# Nanobody design against a Clytia hemisphaerica Tudor domain-containing protein

The target is a Tudor domain-containing protein from Clytia hemisphaerica, possibly a single domain of it. The site consists mainly of beta strands, with a few loop residues.

Target sequence: MLKNGEHVAAIWLQDDGTYSWYLGVICDVYGDHANVSYLKQTDKVGVHWVFPEEVEVQQTSFEQIMASGFEVKYTQSGVRIRCSIEKAFAEELSN

Starting nanobody (VHH) sequence: QVQLVESGGGLVQPGRSLRLSCAASGYTIRYEFMAWYRQAPGKQRELVASIFSDGTTLYADSVKGRFTISRDNGKNTVYLQMNSLKPEDTAVYYCNVIFRNYWGQGTQVTVSS

In silico complex, binder last:
Amino acid sequence: MLKNGEHVAAIWLQDDGTYSWYLGVICDVYGDHANVSYLKQTDKVGVHWVFPEEVEVQQTSFEQIMASGFEVKYTQSGVRIRCSIEKAFAEELSN
Amino acid sequence: QVQLVESGGGLVQPGRSLRLSCAASGYTIRYEFMAWYRQAPGKQRELVASIFSDGTTLYADSVKGRFTISRDNGKNTVYLQMNSLKPEDTAVYYCNVIFRNYWGQGTQVTVSS
Repeated sequence: MLKNGEHVAAIWLQDDGTYSWYLGVICDVYGDHANVSYLKQTDKVGVHWVFPEEVEVQQTSFEQIMASGFEVKYTQSGVRIRCSIEKAFAEELSN
Repeated sequence: QVQLVESGGGLVQPGRSLRLSCAASGYTIRYEFMAWYRQAPGKQRELVASIFSDGTTLYADSVKGRFTISRDNGKNTVYLQMNSLKPEDTAVYYCNVIFRNYWGQGTQVTVSS
């Protein structure tokens, strides 16, 4: 179930016509969409993410949401929060 | 209408303690990822501590073991307990809702002999 504070993987159409997925956190849930705050990917596979310098909230249709409620592990190194998801899971989302 | 109001700052001697509060109004913080940041003059704002909706807490290395973040959802308030304060902890401390860009006005903490 989609709930505030849960992580989602959401698909977005890129400028070159391909789709990419992004990790985000649900801020608000409505009838057919959610406002999602997106993290910034730091590797090619989608395992490692950080908080962006500027908060990026986008209206995200439920149809874009590929997965939700999965485990995300957070660590803090110095002044930055980093997070990761399981590699096998990230690879599955990329297929 | 969303407000975060920090309080509890002040002037204290090294080695003493302070407890900061961040009261939220117009908005419930129960499911939010909350943080304390600090900014000293001439420096970039830095993340000090965070508490997530599932109770996970994270700390900057410089404060780990001395500071404790906590929340009371019934009072819609987040706290920062700051023990063993050092001069380098001197800064304006800000409360923040990590994923919504909501910020308080800040509370000054000064640690000086």

All structures and binding outcomes here are computed, and none has been measured. Numbering is sequential along each chain, not an antibody scheme, and residues belong to the binder unless marked as the target's.

In the starting model, CDR1 meets target N4, G5 and Y74, while CDR2 and nearby framework residues cover target Y74, T75, Q76, V79 and I81. CDR3 lies against target V25, C27, D28, S37, L39, F51 and V55. Each variant is made from and compared with the working design, meaning the best one so far.

1. F33R/I98V is predicted to bind far worse than the starting design, which is retained. F33 in CDR1 originally rests against target G5 and Y74, and I98 in CDR3 against target F51. The variant cannot be placed reliably, so its contacts are unknown. A charge among nonpolar neighbours may be costly, but its effect cannot be separated from that of shortening residue 98.

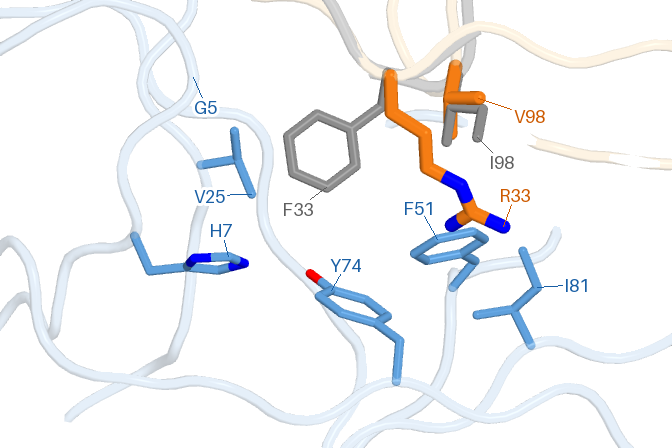
F33R/I98V laid onto the earlier design's pose, with old side chains in gray, new ones in orange and target residues, including G5, F51 and Y74, in blue. In every panel, a dashed line is a polar contact in that particular model; a bond that most other predictions lack is treated as absent in the text.

2. F99Y/R100E has a strongly negative predicted effect and is dropped. In the working design, F99 in CDR3 sits among target V25, S37, L39 and F51, and R100 forms a salt bridge with target D28. No dependable pose emerges for the variant. Glutamate could repel that aspartate, and the added hydroxyl may suit the mostly nonpolar patch poorly.

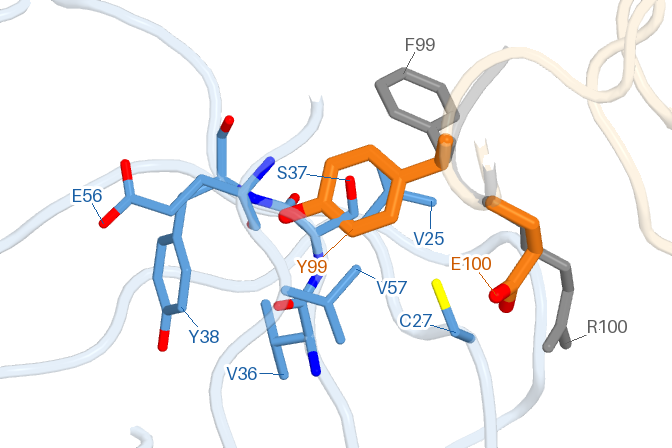
F99Y/R100E laid onto the earlier design's pose, near target V25, C27, S37 and E56.

3. With Y31N/L58M, predicted affinity is lower, and the starting design stays. Y31 in CDR1 originally touches target N4, while L58 in CDR2 lies along target Y74, T75, Q76 and I81. Either mutation could loosen this packing, but the variant's placement is too uncertain to tell.

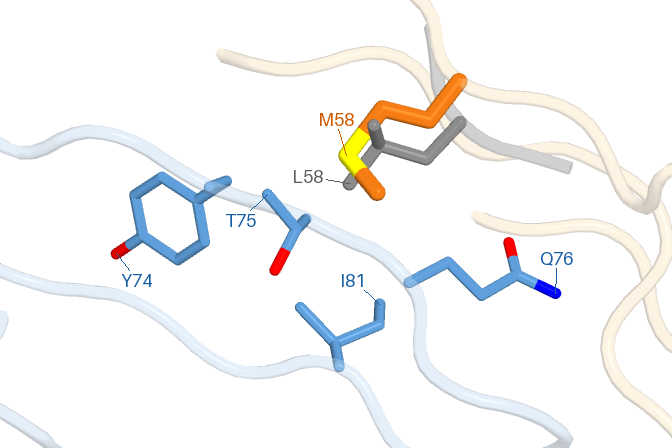
L58M beside target Y74, T75, Q76 and I81.

4. I98L/N101G is expected to be a stronger binder and becomes the working design. In CDR3, L98 keeps the contact with target F51 and also reaches target I81, whereas G101 gives up most of the contact with target V55. A backbone hydrogen bond from Y59 to target Q76 is lost. Leucine may bridge the hydrophobic residues better, or glycine may relax the loop.

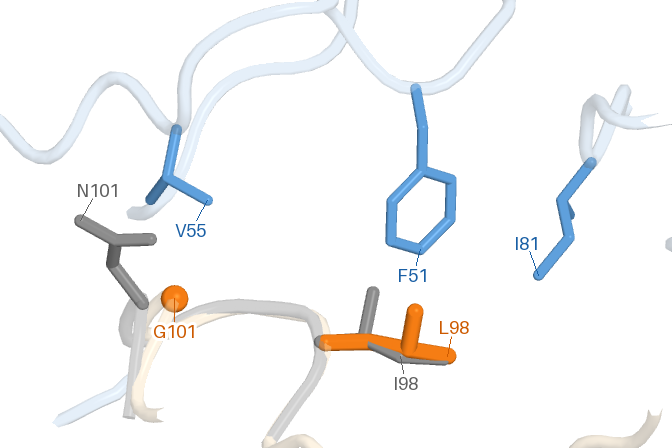
I98L/N101G with target F51, V55 and I81.

5. Y27H/G101L is predicted to bind worse and is set aside. Residue 27 in CDR1 has no lasting target contact as either tyrosine or histidine. L101 rests against target V55, which glycine only grazes, so the contacts do not explain the decline. An effect on the shape of either loop is possible.

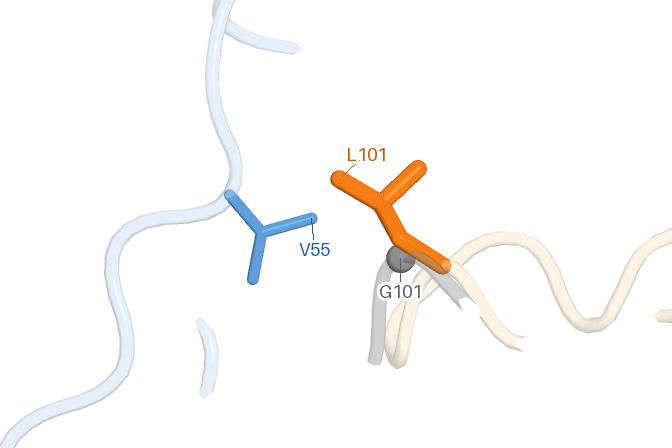
G101L next to target V55.

6. For F52N, predicted affinity is higher, and the mutation is carried forward. F52 in CDR2 leans on target Y74, whereas N52 makes no persistent contact in this model. Elsewhere, F33 gains target H7 and L58 gains target Q76, while L47 loses a backbone hydrogen bond to target Q76. Removing the bulky ring may let neighbouring residues settle more favorably.

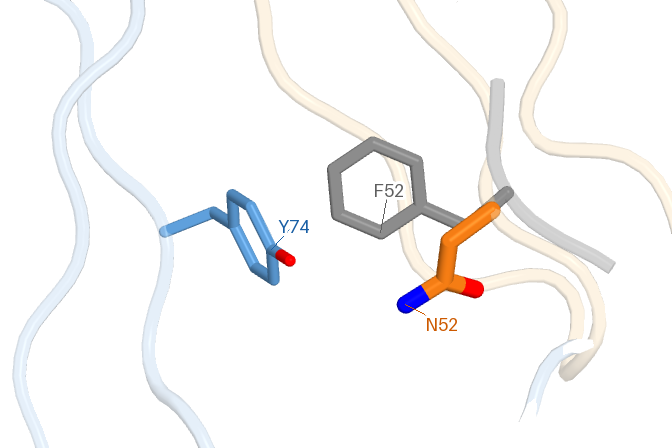
F52N beside target Y74.

7. The predicted effect of S50F/F99L is positive, and both mutations join the working design. S50 in CDR2 has no stable contact, but F50 reaches target F51, Y74 and I81. L99 keeps target V25 and the backbone hydrogen bond to target S37, trading target L39, F51 and Y74 for C27. F33 also gains target V25 and F51. The new ring plausibly fills hydrophobic space while the smaller leucine makes room, though neither mutation is tested alone.

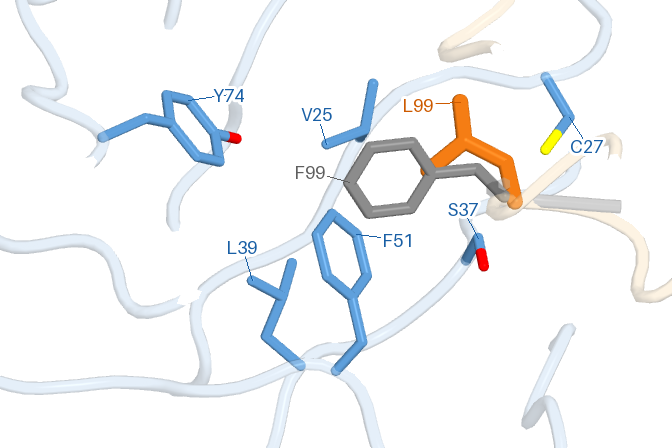
F99L among target V25, C27, S37, L39, F51 and Y74.

8. L58I leaves predicted affinity essentially unchanged, so L58 stays. Both isomers touch target Y74 and T75, and isoleucine exchanges target I81 for Q76. This CDR2 position appears to tolerate different branching in a nonpolar side chain of the same size.

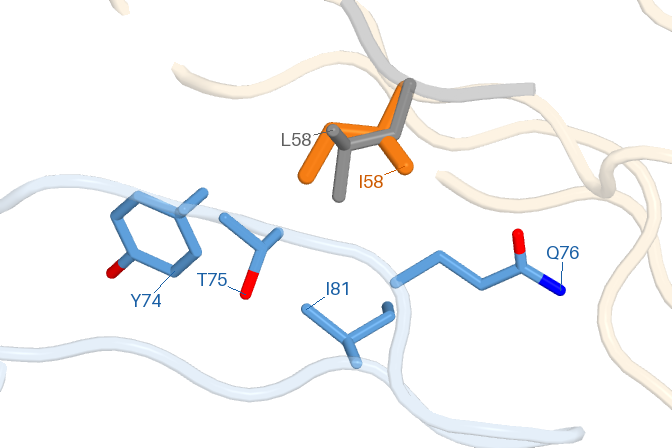
L58I alongside target Y74, T75, Q76 and I81.

9. F33W/R100Y is expected to be a weaker binder and is not kept. W33 adds target H7 to the contacts phenylalanine makes. Y100 replaces the salt bridge to target D28 with a hydrogen bond and loses the bond to the backbone of target C27, although it reaches target V57. Y31 also leaves target N4. Losing the charge pair may matter, as may crowding by tryptophan.

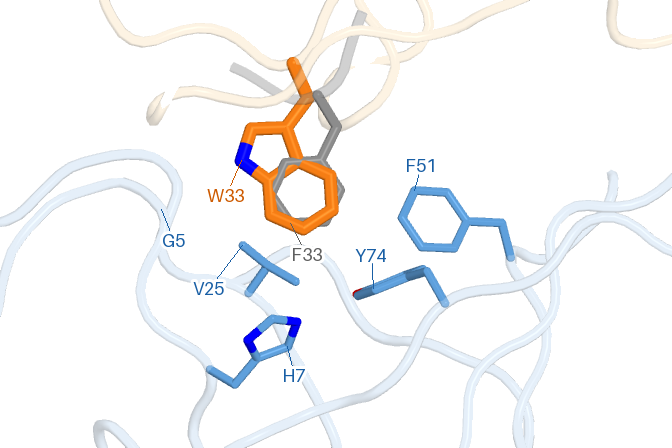
F33W with target G5, H7, V25, F51 and Y74.

10. With L99F/G101N, predicted affinity is much lower, and the working design stands. Both CDR3 residues revert to their starting identities: F99 regains target L39 and F51 but leaves target C27, and N101 regains target V55. Meanwhile, F33 loses target V25 and F51. This suggests that the rings at 33 and 99 compete for one surface, although the loss of glycine may also contribute.

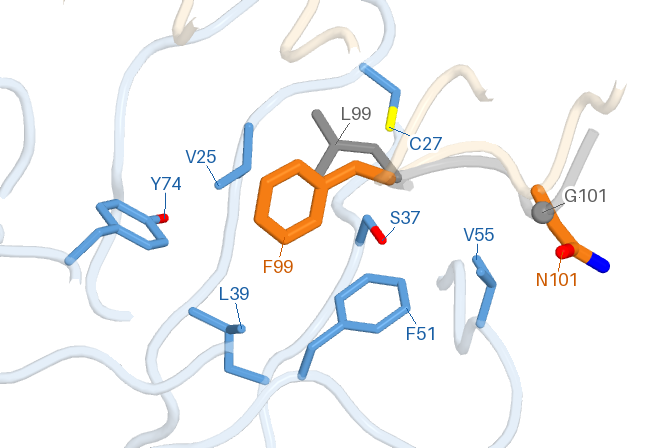
L99F/G101N near target V25, C27, L39, F51 and V55.

11. Y31D/F33L is predicted to bind worse and is discarded. D31 still touches target N4, but L33 loses target V25 while holding target F51 and Y74. R100 also loses its hydrogen bond to the backbone of target C27. Leucine may cover the patch less well than a ring, and aspartate may be unwelcome on an acidic target.

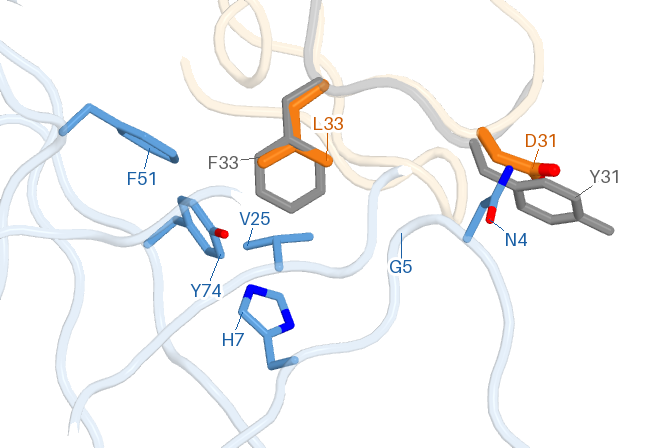
Y31D/F33L with target N4, V25, F51 and Y74.

12. F33E/L98R has a large negative predicted effect, so neither mutation is kept. E33 forms a hydrogen bond with target Y74 but gives up target V25 and F51. R98 holds target F51 and loses target I81. The new bond probably cannot repay the cost of stripping water from charged groups on a hydrophobic surface.

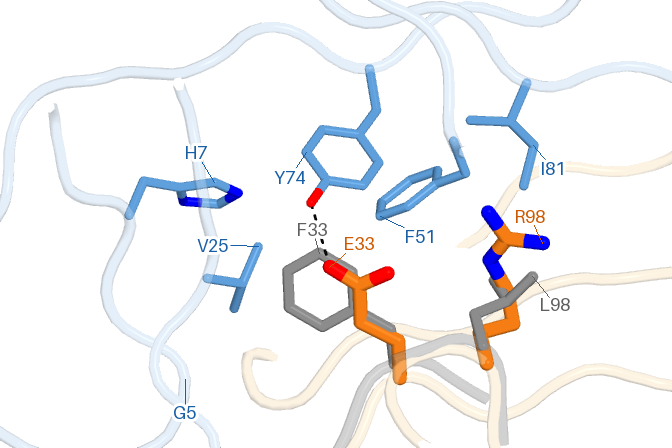
F33E/L98R among target V25, F51, Y74 and I81.

13. F33Y/Y59M is predicted to bind better and becomes the working design. Y33 retains target V25 and F51 and adds hydrogen bonds to target H7 and the backbone of target G5. It leaves target Y74, which now forms a hydrogen bond with N52 and touches T56. In CDR2, Y59 only brushes target Q76, and M59 has no regular partner. The new hydroxyl at 33 offers a plausible explanation, but its contribution is not isolated.

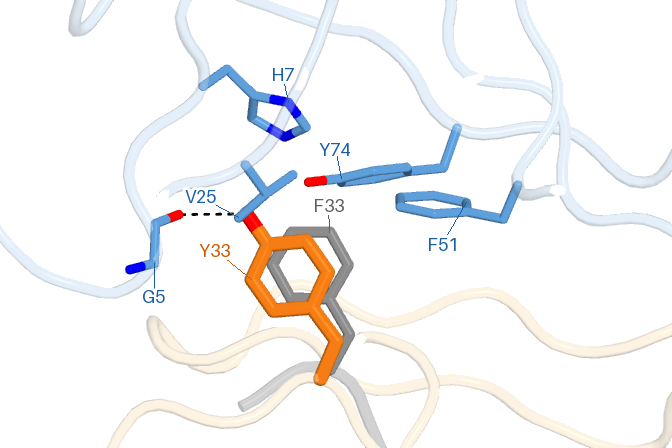
F33Y with target G5, H7, V25, F51 and Y74.

14. N52F/L58K is expected to be a much weaker binder and is dropped. F52 still touches target Y74 but cannot make asparagine's hydrogen bond. K58 only skims target Y74 and Q76, where leucine lies against target Y74, T75 and I81. Hydrogen bonds from Y33 to target H7 and from D61 to target Q76 also disappear. The result agrees with variant 6, and lysine probably adds a penalty by giving up nonpolar packing.

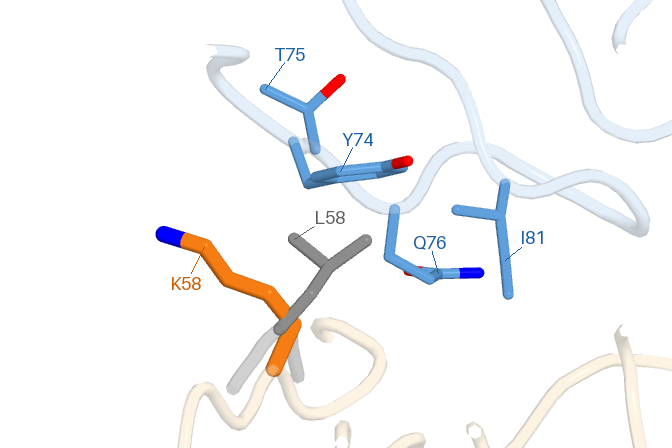
L58K beside target Y74, T75, Q76 and I81.

15. For F50L, predicted affinity is lower, so F50 remains. Leucine touches target Y74 and I81 just as phenylalanine does, but its neighbours change. Y33 loses target F51 and its hydrogen bond to target H7, and N52 loses its bond to target Y74. The ring at 50 seems to support the geometry of the surrounding interface.

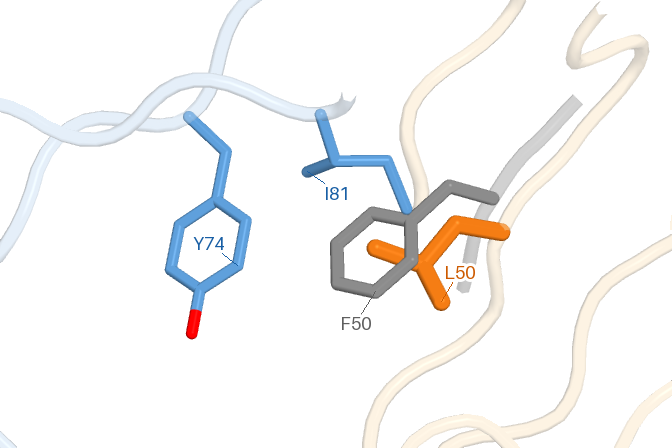
F50L against target Y74 and I81.

16. The predicted effect of L98I/L99A is negative, and both leucines stay. I98 keeps target F51 but no longer reaches target I81. A99 preserves the backbone hydrogen bond to target S37 while losing leucine's packing against target V25, C27, S37 and F51. Reduced hydrophobic coverage by CDR3 is the likely cause.

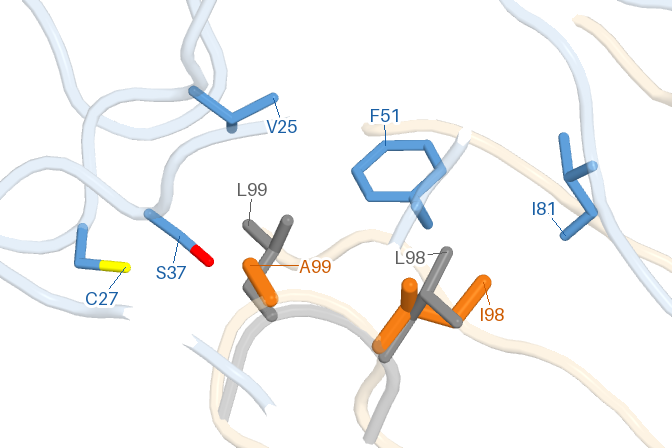
L98I/L99A with target V25, C27, S37, F51 and I81.

17. Y33W/F50W is predicted to bind far worse and is not adopted. W33 touches target H7, V25, F51 and Y74 but lacks tyrosine's hydrogen bonds. W50 reaches the same target residues as F50, while N52 loses its bond to target Y74 and Y31 leaves target N4. The larger rings may overfill this part of the interface.

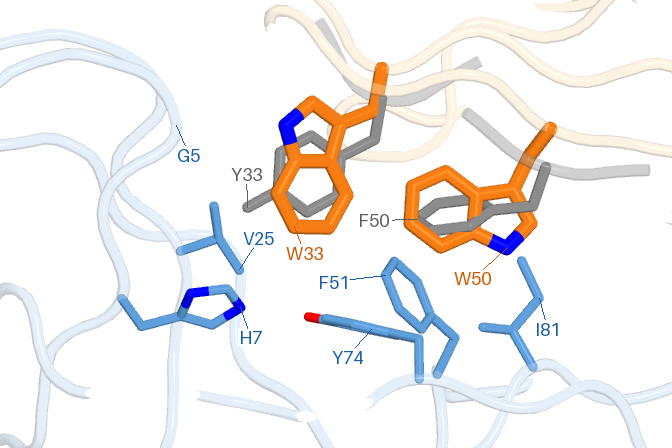
Y33W/F50W among target G5, H7, V25, F51, Y74 and I81.

The best design overall is variant 13, which carries F33Y/S50F/F52N/Y59M/I98L/F99L/N101G relative to the start. Its predicted affinity is far higher than the starting design's, and its interface is modelled with confidence.

Final sequence: QVQLVESGGGLVQPGRSLRLSCAASGYTIRYEYMAWYRQAPGKQRELVAFINSDGTTLMADSVKGRFTISRDNGKNTVYLQMNSLKPEDTAVYYCNVLLRGYWGQGTQVTVSS

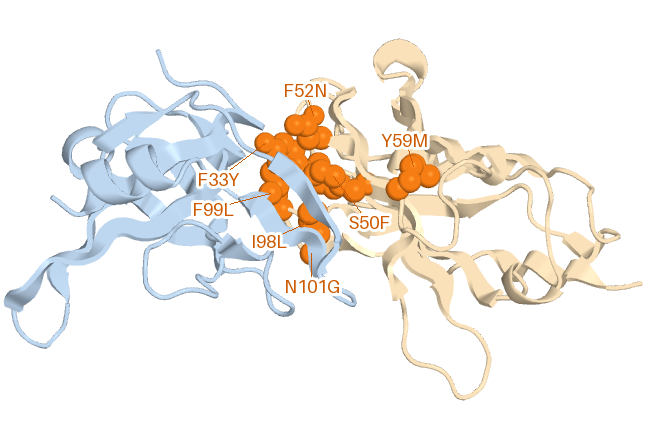
The whole final complex, with the target in pale blue, the binder in pale orange and side chains that differ from the start as orange spheres.

The predictions favor a binder that covers target V25, F51, Y74 and I81 with closely fitting hydrophobic side chains. That means phenylalanine at 50, leucines at 98 and 99, and leucine or isoleucine at 58. Tyrosine is favored at 33, where its ring covers nonpolar surface and its hydroxyl can bond to target G5 and H7.

Around this core, the models prefer asparagine at 52 beside target Y74, and arginine at 100 to pair with target D28 and the backbone of target C27. Backbone hydrogen bonds from L99 to target S37 and from D61 to target Q76 add further anchors. Glycine is favored at 101 despite making little contact, although that position only ever changes alongside another.

The predictions disfavor variants with charges at 33, 58 or 98, tryptophan at 33 or 50, an aromatic ring at 52 or 99, alanine at 99, or a replacement for R100. Most of that evidence comes from paired mutations. Overall, a side chain's fit with its neighbours appears to matter more than how much of the target it touches.